A minibinder against the flagellar protein FliJ

The binder covers a long, mostly helical surface of FliJ from Oceanobacillus, where leucines, isoleucines and aromatic rings lie among polar and charged side chains. It is a 65-residue minibinder that rests on this surface with two helices joined by a loop. Every structure and outcome here comes from computer prediction, and none has been measured.

Target: MNKVEALNKQISQIQEEQLAISKSFTEIDNEENELVEIMKRNRRLFDQLKYSWHKDRELSETFDNNKNELDHYTSKISEIIYQKRVELLKKKKTLHLSEEDLMYQRRLLHMEGK

Starting binder: MDEEKIKKKIEIIKILVDLQQELYEVIKKPPEESGGNGPPTSEFKREAKEIMKKIIESFKILVLL

The predicted pose of the binder on its target:
Amino acid sequence: MNKVEALNKQISQIQEEQLAISKSFTEIDNEENELVEIMKRNRRLFDQLKYSWHKDRELSETFDNNKNELDHYTSKISEIIYQKRVELLKKKKTLHLSEEDLMYQRRLLHMEGK
Amino acid sequence: MDEEKIKKKIEIIKILVDLQQELYEVIKKPPEESGGNGPPTSEFKREAKEIMKKIIESFKILVLL
Repeated sequence: MNKVEALNKQISQIQEEQLAISKSFTEIDNEENELVEIMKRNRRLFDQLKYSWHKDRELSETFDNNKNELDHYTSKISEIIYQKRVELLKKKKTLHLSEEDLMYQRRLLHMEGK
Repeated sequence: MDEEKIKKKIEIIKILVDLQQELYEVIKKPPEESGGNGPPTSEFKREAKEIMKKIIESFKILVLL
């Protein structure tokens, strides 16, 4: 495989990875939207229970503990989604820089072949 | 993403939707008429606690996936 053919293949491979990254962002957006709605509904239900029974000290403390435990795990889910976005952004930047470098190398080869 | 992990996430989300409906129905249950032998209020409190724990466990499973 000559130098130009190798560069074109490498550029095509990077562009395929860039498309996969774009699809991964869409998947993360859909996951976040679905989970946010489920978590919001759960918080409303737990708050309604706490409000209904706030005068019962023992039950109110139990529902507070349950709400705190719910908040703990839902916060972890939100952090996991955030970290997935951070990782995708880093990969997107690396692919962009690699594509720019390869395209520059190809341009140099075309200028030499003149 | 592992296809088996995706299927399990979908299953847990369906369980969460069902549990949320169950909890909503416990919250909406009308009080029994005076003089009836309906369930005590403490039984409704216990049901709510059990459903809340199941919901929390389901979110814990989602974190571990």

Substitutions always refer to the binder. Each mutant is made from, and compared with, the working design, which is the best so far and at first is the starting binder.

What does I13T/K60I, with a substitution in each helix, do to the starting binder?

Result: It is predicted to bind far worse. Binder I13 lies against target E34 and I38, and K60 against target Y73. Threonine offers less nonpolar surface, and isoleucine lacks lysine's reach and charge. The mutant cannot be placed reliably, so its contacts are unknown.

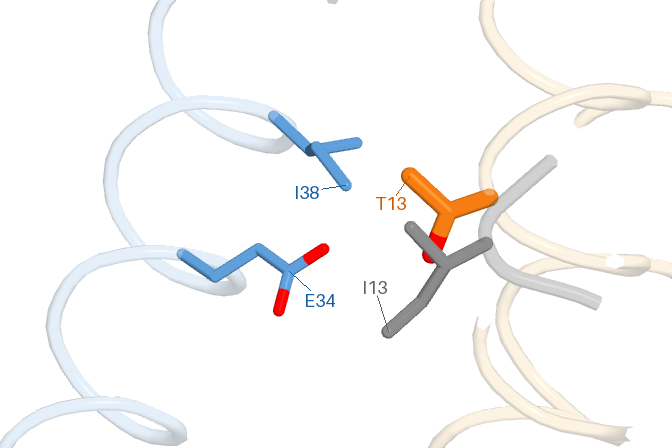
I13T beside target E34 and I38, with the old side chain gray, the new one orange and target residues blue. These views use one predicted model apiece and draw its polar contacts as dashes; some don't hold up in repeat predictions, and the text doesn't count them.

How does L23Y/M52I compare?

Result: Predicted binding is greatly reduced. Binder L23 and M52 meet from opposite helices over target F46 and L49, with L23 also reaching L45, and M52 reaching F63 and N66. A bulky tyrosine and a branched isoleucine may fit this shared patch poorly, but there is no trustworthy pose to check.

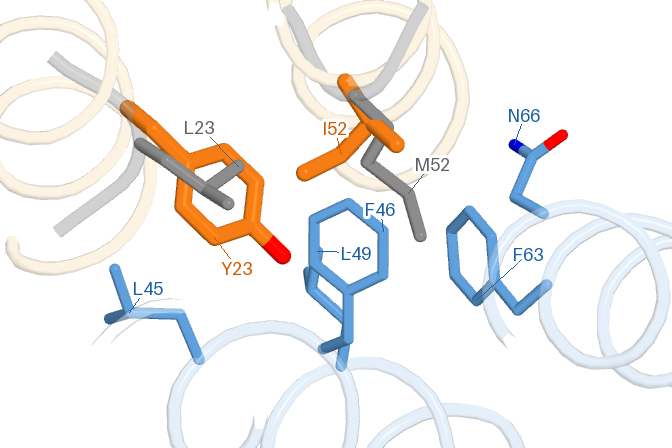
L23Y/M52I laid onto the earlier pose, with target L45, F46, L49, F63 and N66.

What follows from I13N/L23V, both in the first helix?

Result: The modelled interaction gets much weaker, again without a dependable pose. Asparagine puts a polar amide where isoleucine covers target I38, and valine has less reach than leucine toward target L45, F46 and L49. Either could loosen the helix.

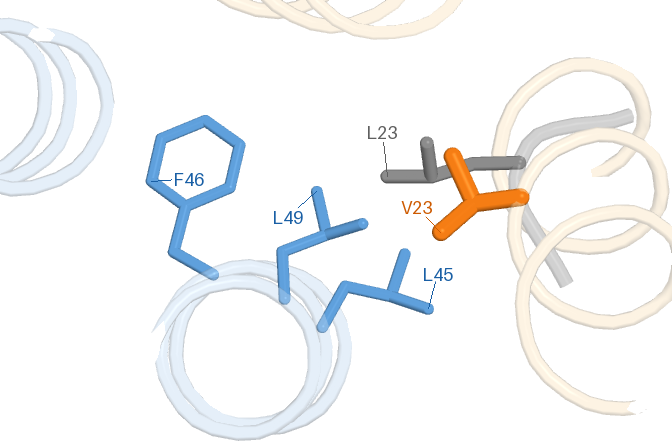
L23V with target L45, F46 and L49.

And K9H/Q20Y, in the same helix?

Result: This mutant is predicted to bind much worse. Binder K9 gives up a salt bridge to target E31, and H9 touches target I77 instead. Q20 hydrogen-bonds to target N42 and the backbone of I38, whereas Y20 bonds to target N66 and lies among L45, F46 and L70. The binder shifts, and its L16 leaves target I38. The new contacts apparently do not repay those lost.

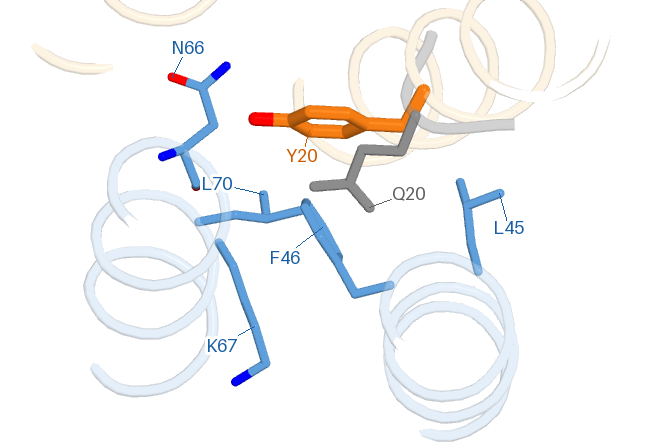
Q20Y with target L45, F46, N66 and L70, the old binder laid onto the new pose.

What happens with M52I/V63S in the second helix?

Result: Predicted binding is about unchanged, and the working design stays. Binder I52 keeps none of methionine's steady contacts. S63 only grazes target Y73, where valine also covers K76 and I77, and the pose shifts. The contacts do not explain why this is tolerated, but M52I evidently need not be harmful in every pairing.

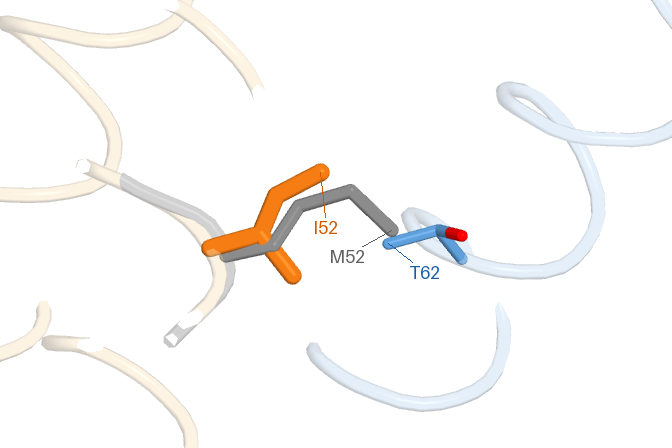
M52I with target T62, the old binder laid onto the new pose.

What about P30K/F44L, in the loop and the second helix?

Result: Predicted binding is improved, and this becomes the working design. Neither original residue touches the target steadily. Now binder K30 hydrogen-bonds to the backbone of target S52, and both K30 and L44 rest against target W53. Lysine can lay its carbon chain along a ring while its tip donates a hydrogen bond. Engaging this tryptophan probably helps, though the credit belongs to the pair.

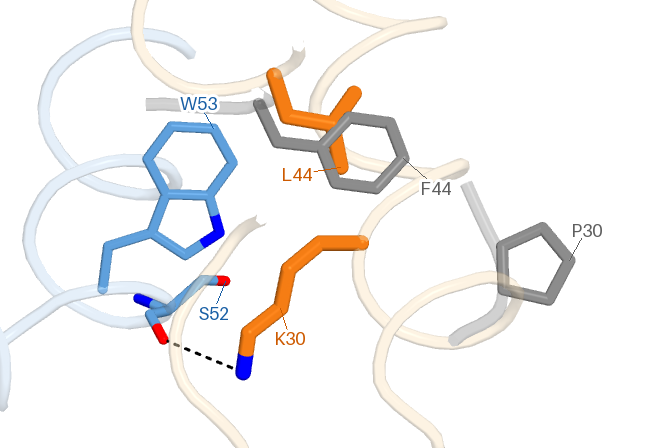
P30K/F44L with target S52 and W53.

With those carried forward, what does L44P/K60E do?

Result: The mutant is predicted to bind far worse. Binder position 44 loses target W53, position 60 loses target Y73, and the binder sits in a different pose. Proline tends to disrupt helices and glutamate reverses lysine's charge, so both are plausible causes.

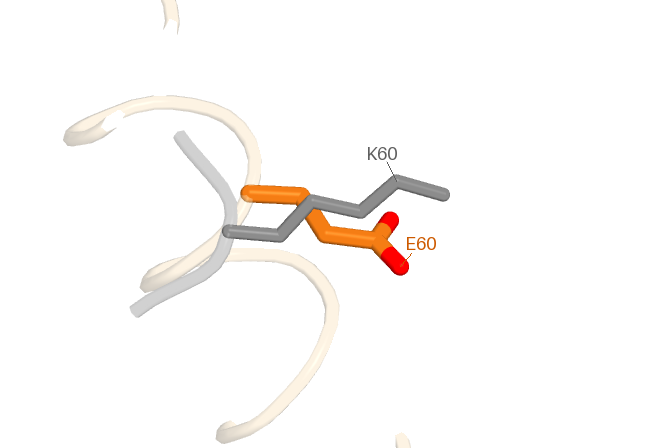
K60E, with the old binder laid onto the new pose and no target residue close enough to draw.

How does Q20K/V26M fare in the first helix?

Result: There is little change in predicted binding, and the mutant is not kept. In a different pose, binder K20 still hydrogen-bonds to target N42 and lies along L45, and it also bonds to N66. M26 loses valine's contact with target W53. Lysine may substitute for glutamine because both are flexible chains ending in a hydrogen-bond donor.

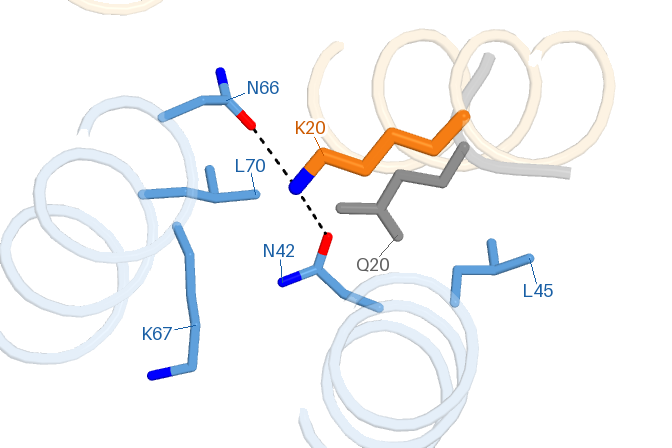
Q20K with target N42, L45 and N66, the old binder laid onto the new pose.

What is the effect of L16G/L44F, one in each helix?

Result: The modelled interaction becomes far weaker. Glycine removes the side chain that covers target I38, although binder V17 moves into contact there, and it is also a poor helix former. Binder F44 still touches target W53, which points toward L16G as the cause without isolating it.

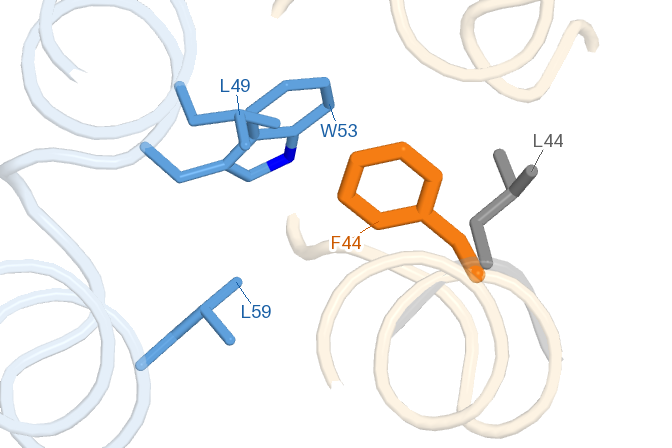
L44F with target L49, W53 and L59.

What comes of I56V/L62R in the second helix?

Result: Predicted binding falls sharply. Binder I56 spans target N66, E69, L70 and Y73, while the smaller valine only brushes N66. Binder L62 lies on target I77, a nonpolar partner that the charged arginine does not keep. The pose shifts and the salt bridge from binder K9 breaks, suggesting that local packing also holds distant contacts in register.

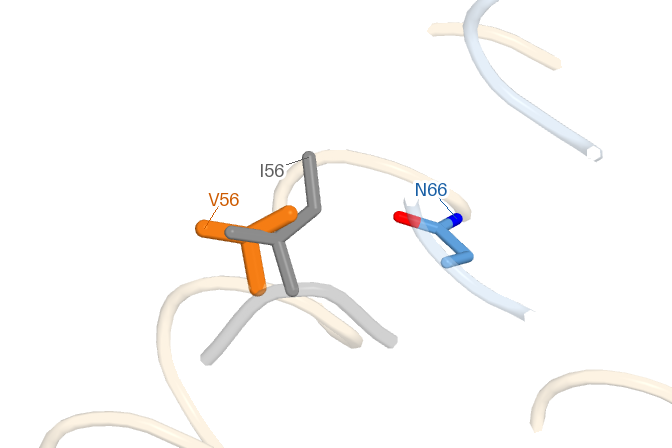
I56V with target N66, the old binder laid onto the new pose.

How does K30H/K45E, in the loop and second helix, turn out?

Result: It is predicted to bind much worse. The shorter H30 loses target S52 and W53. Binder K45 forms a salt bridge with target D56 and leans on L59, whereas glutamate would repel that aspartate. Neither new residue holds a steady contact, and the binder adopts another pose.

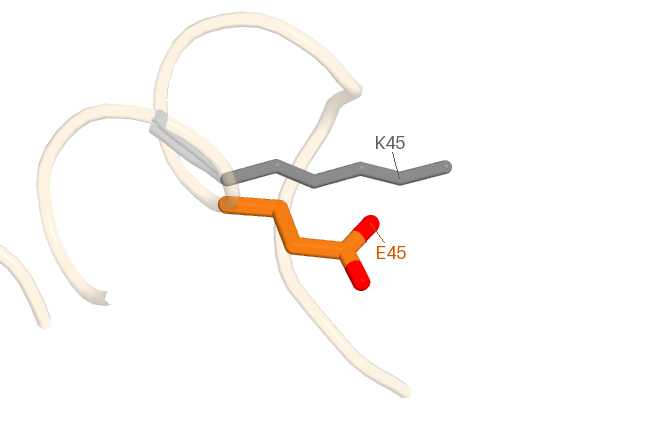
K45E, with the old binder laid onto the new pose and no target residue near enough to draw.

What does Y24Q/K60R, one in each helix, bring?

Result: The modelled interaction gets stronger, and this is the new working design. Binder Q24 still touches target L45, and R60 still touches target Y73. Elsewhere binder K45 gains target W53, while binder A48 leaves it and I27 leaves target L45. Arginine's flat, charged end suits an aromatic ring, but such similar contacts do not clearly explain the gain.

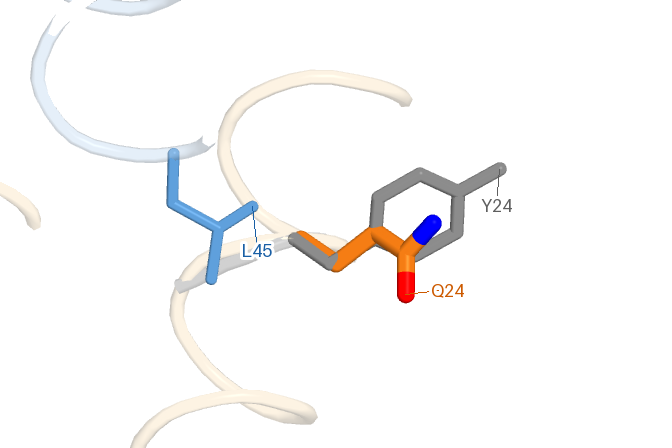
Y24Q with target L45.

On that background, what does K53H/I56N do in the second helix?

Result: Predicted binding is reduced. Binder K53 here hydrogen-bonds to target N66 and forms a salt bridge with E69, while histidine scarcely reaches N66. Binder N56 makes hydrogen bonds to target N66 and the backbone of L70, but loses isoleucine's contact with Y73. These bonds seem not to make up for the lost salt bridge and nonpolar packing.

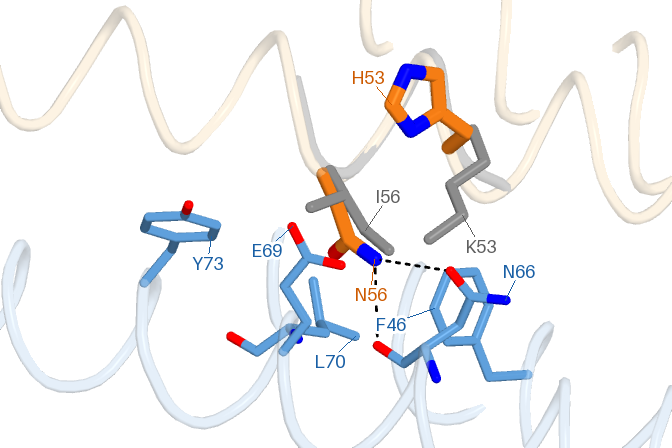
K53H/I56N with target N66, E69, L70 and Y73.

And I13Q/K53R, one in each helix?

Result: Predicted binding stays about level, so the working design stands. Binder R53 keeps lysine's links to target N66 and E69, as a long cation can. Q13 trades target E34 for L35 and keeps I38. Position 13 can therefore accept a polar residue, perhaps one longer than the threonine and asparagine tried earlier.

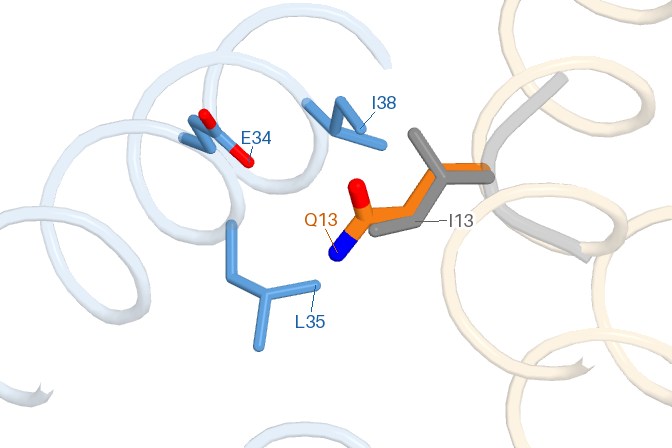
I13Q with target E34, L35 and I38.

What happens with L16M/L44I?

Result: The mutant is predicted to bind far worse. Binder M16 still meets target I38, and I44 still meets target W53. Nearby contacts rearrange, with binder K45 leaving that tryptophan and P40 and A48 joining it. This hardly explains so large a drop, though leucine's exact shape may matter at one or both sites.

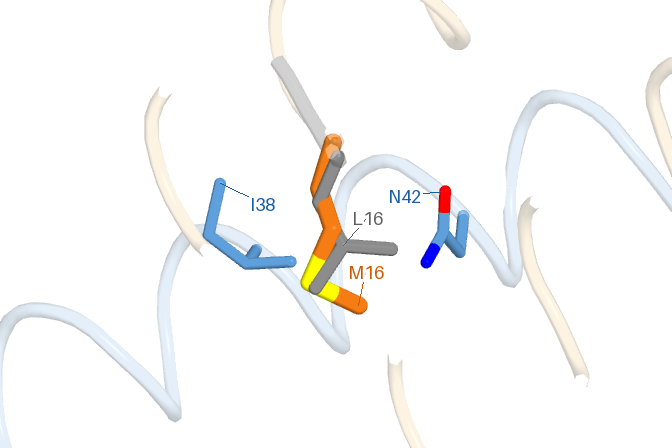
L16M with target I38 and N42.

How does Q20L/L23V, in the first helix, compare?

Result: The modelled interaction weakens greatly. Leucine's side chain cannot replace the hydrogen bonds from binder Q20 to target R41, N42 and the backbone of I38, and it only skims L45 and L70. Binder V23 loses target F46 and L49, and the pose shifts. Both mutants carrying L23V fare badly, though neither isolates it.

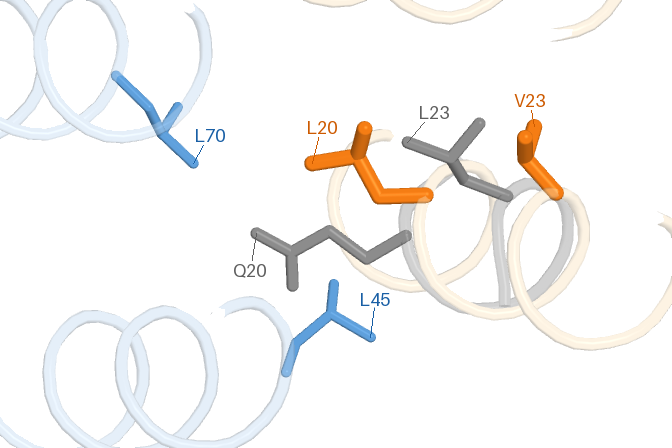
Q20L/L23V with target L45 and L70, the old binder laid onto the new pose.

What does T41D/L44K do in the second helix?

Result: Predicted binding is essentially unchanged, and the mutant is not adopted. Binder D41 hydrogen-bonds to target W53, which threonine hardly touches, and K44 takes over leucine's contact with the ring. Meanwhile binder K30 loses target S52 and W53. One way of holding the tryptophan appears to replace another.

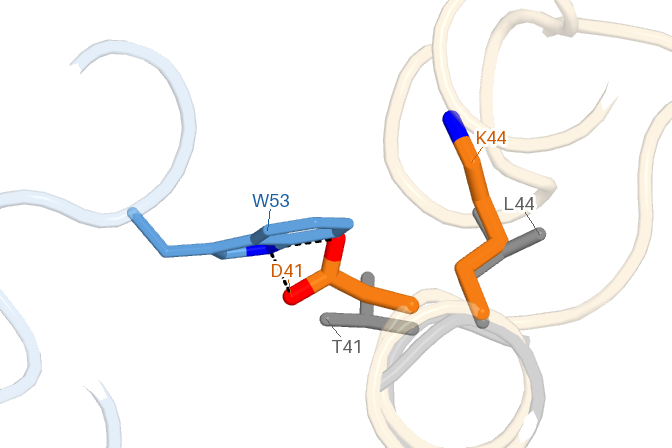
T41D/L44K with target W53.

The best design overall carries Y24Q/P30K/F44L/K60R. It is predicted to bind far better than the start, with a confidently modelled interface.

Final binder: MDEEKIKKKIEIIKILVDLQQELQEVIKKKPEESGGNGPPTSELKREAKEIMKKIIESFRILVLL

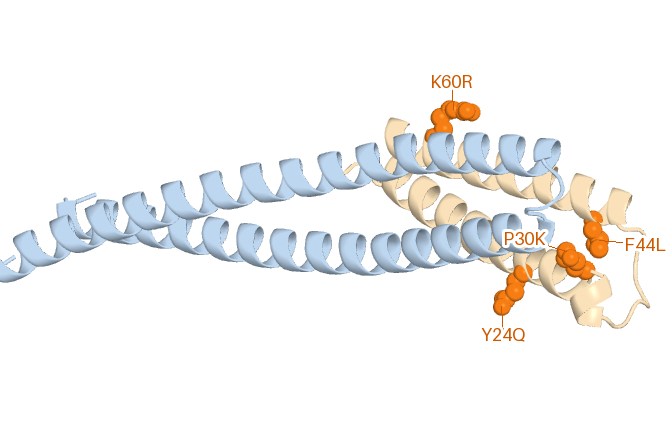
The final complex, with the target pale blue, the binder pale orange and side chains that differ from the start as orange spheres.

What does this target want from a binder? The predictions favor nonpolar cover along its helices: binder L16 on target I38, L23 on F46 and L49, I56 on L70 and Y73, and L62 on I77. Binder F59 spans target I38, M39, L70 and I77, but is never varied. Binder I13, M52 and V63 add packing, yet each can be replaced in at least one pairing at little predicted cost.

Around this core, the predictions favor long polar side chains: glutamine or lysine at binder position 20 for target N42, lysine at 9 and 45 for target E31 and D56, and lysine or arginine at 53 for target N66 and E69. Binder R60 on target Y73 is favored together with Q24 on target L45. Target W53 is worth engaging, through binder K30 with L44, or about equally through D41 with K44.

The changes to avoid are shrinking the nonpolar residues at binder positions 16, 23 and 56, putting leucine or tyrosine at 20, reversing the charge at 45 or 60, and placing glycine or proline within a helix. Since every substitution is tested in a pair, these are inferences about what the predictions disfavor.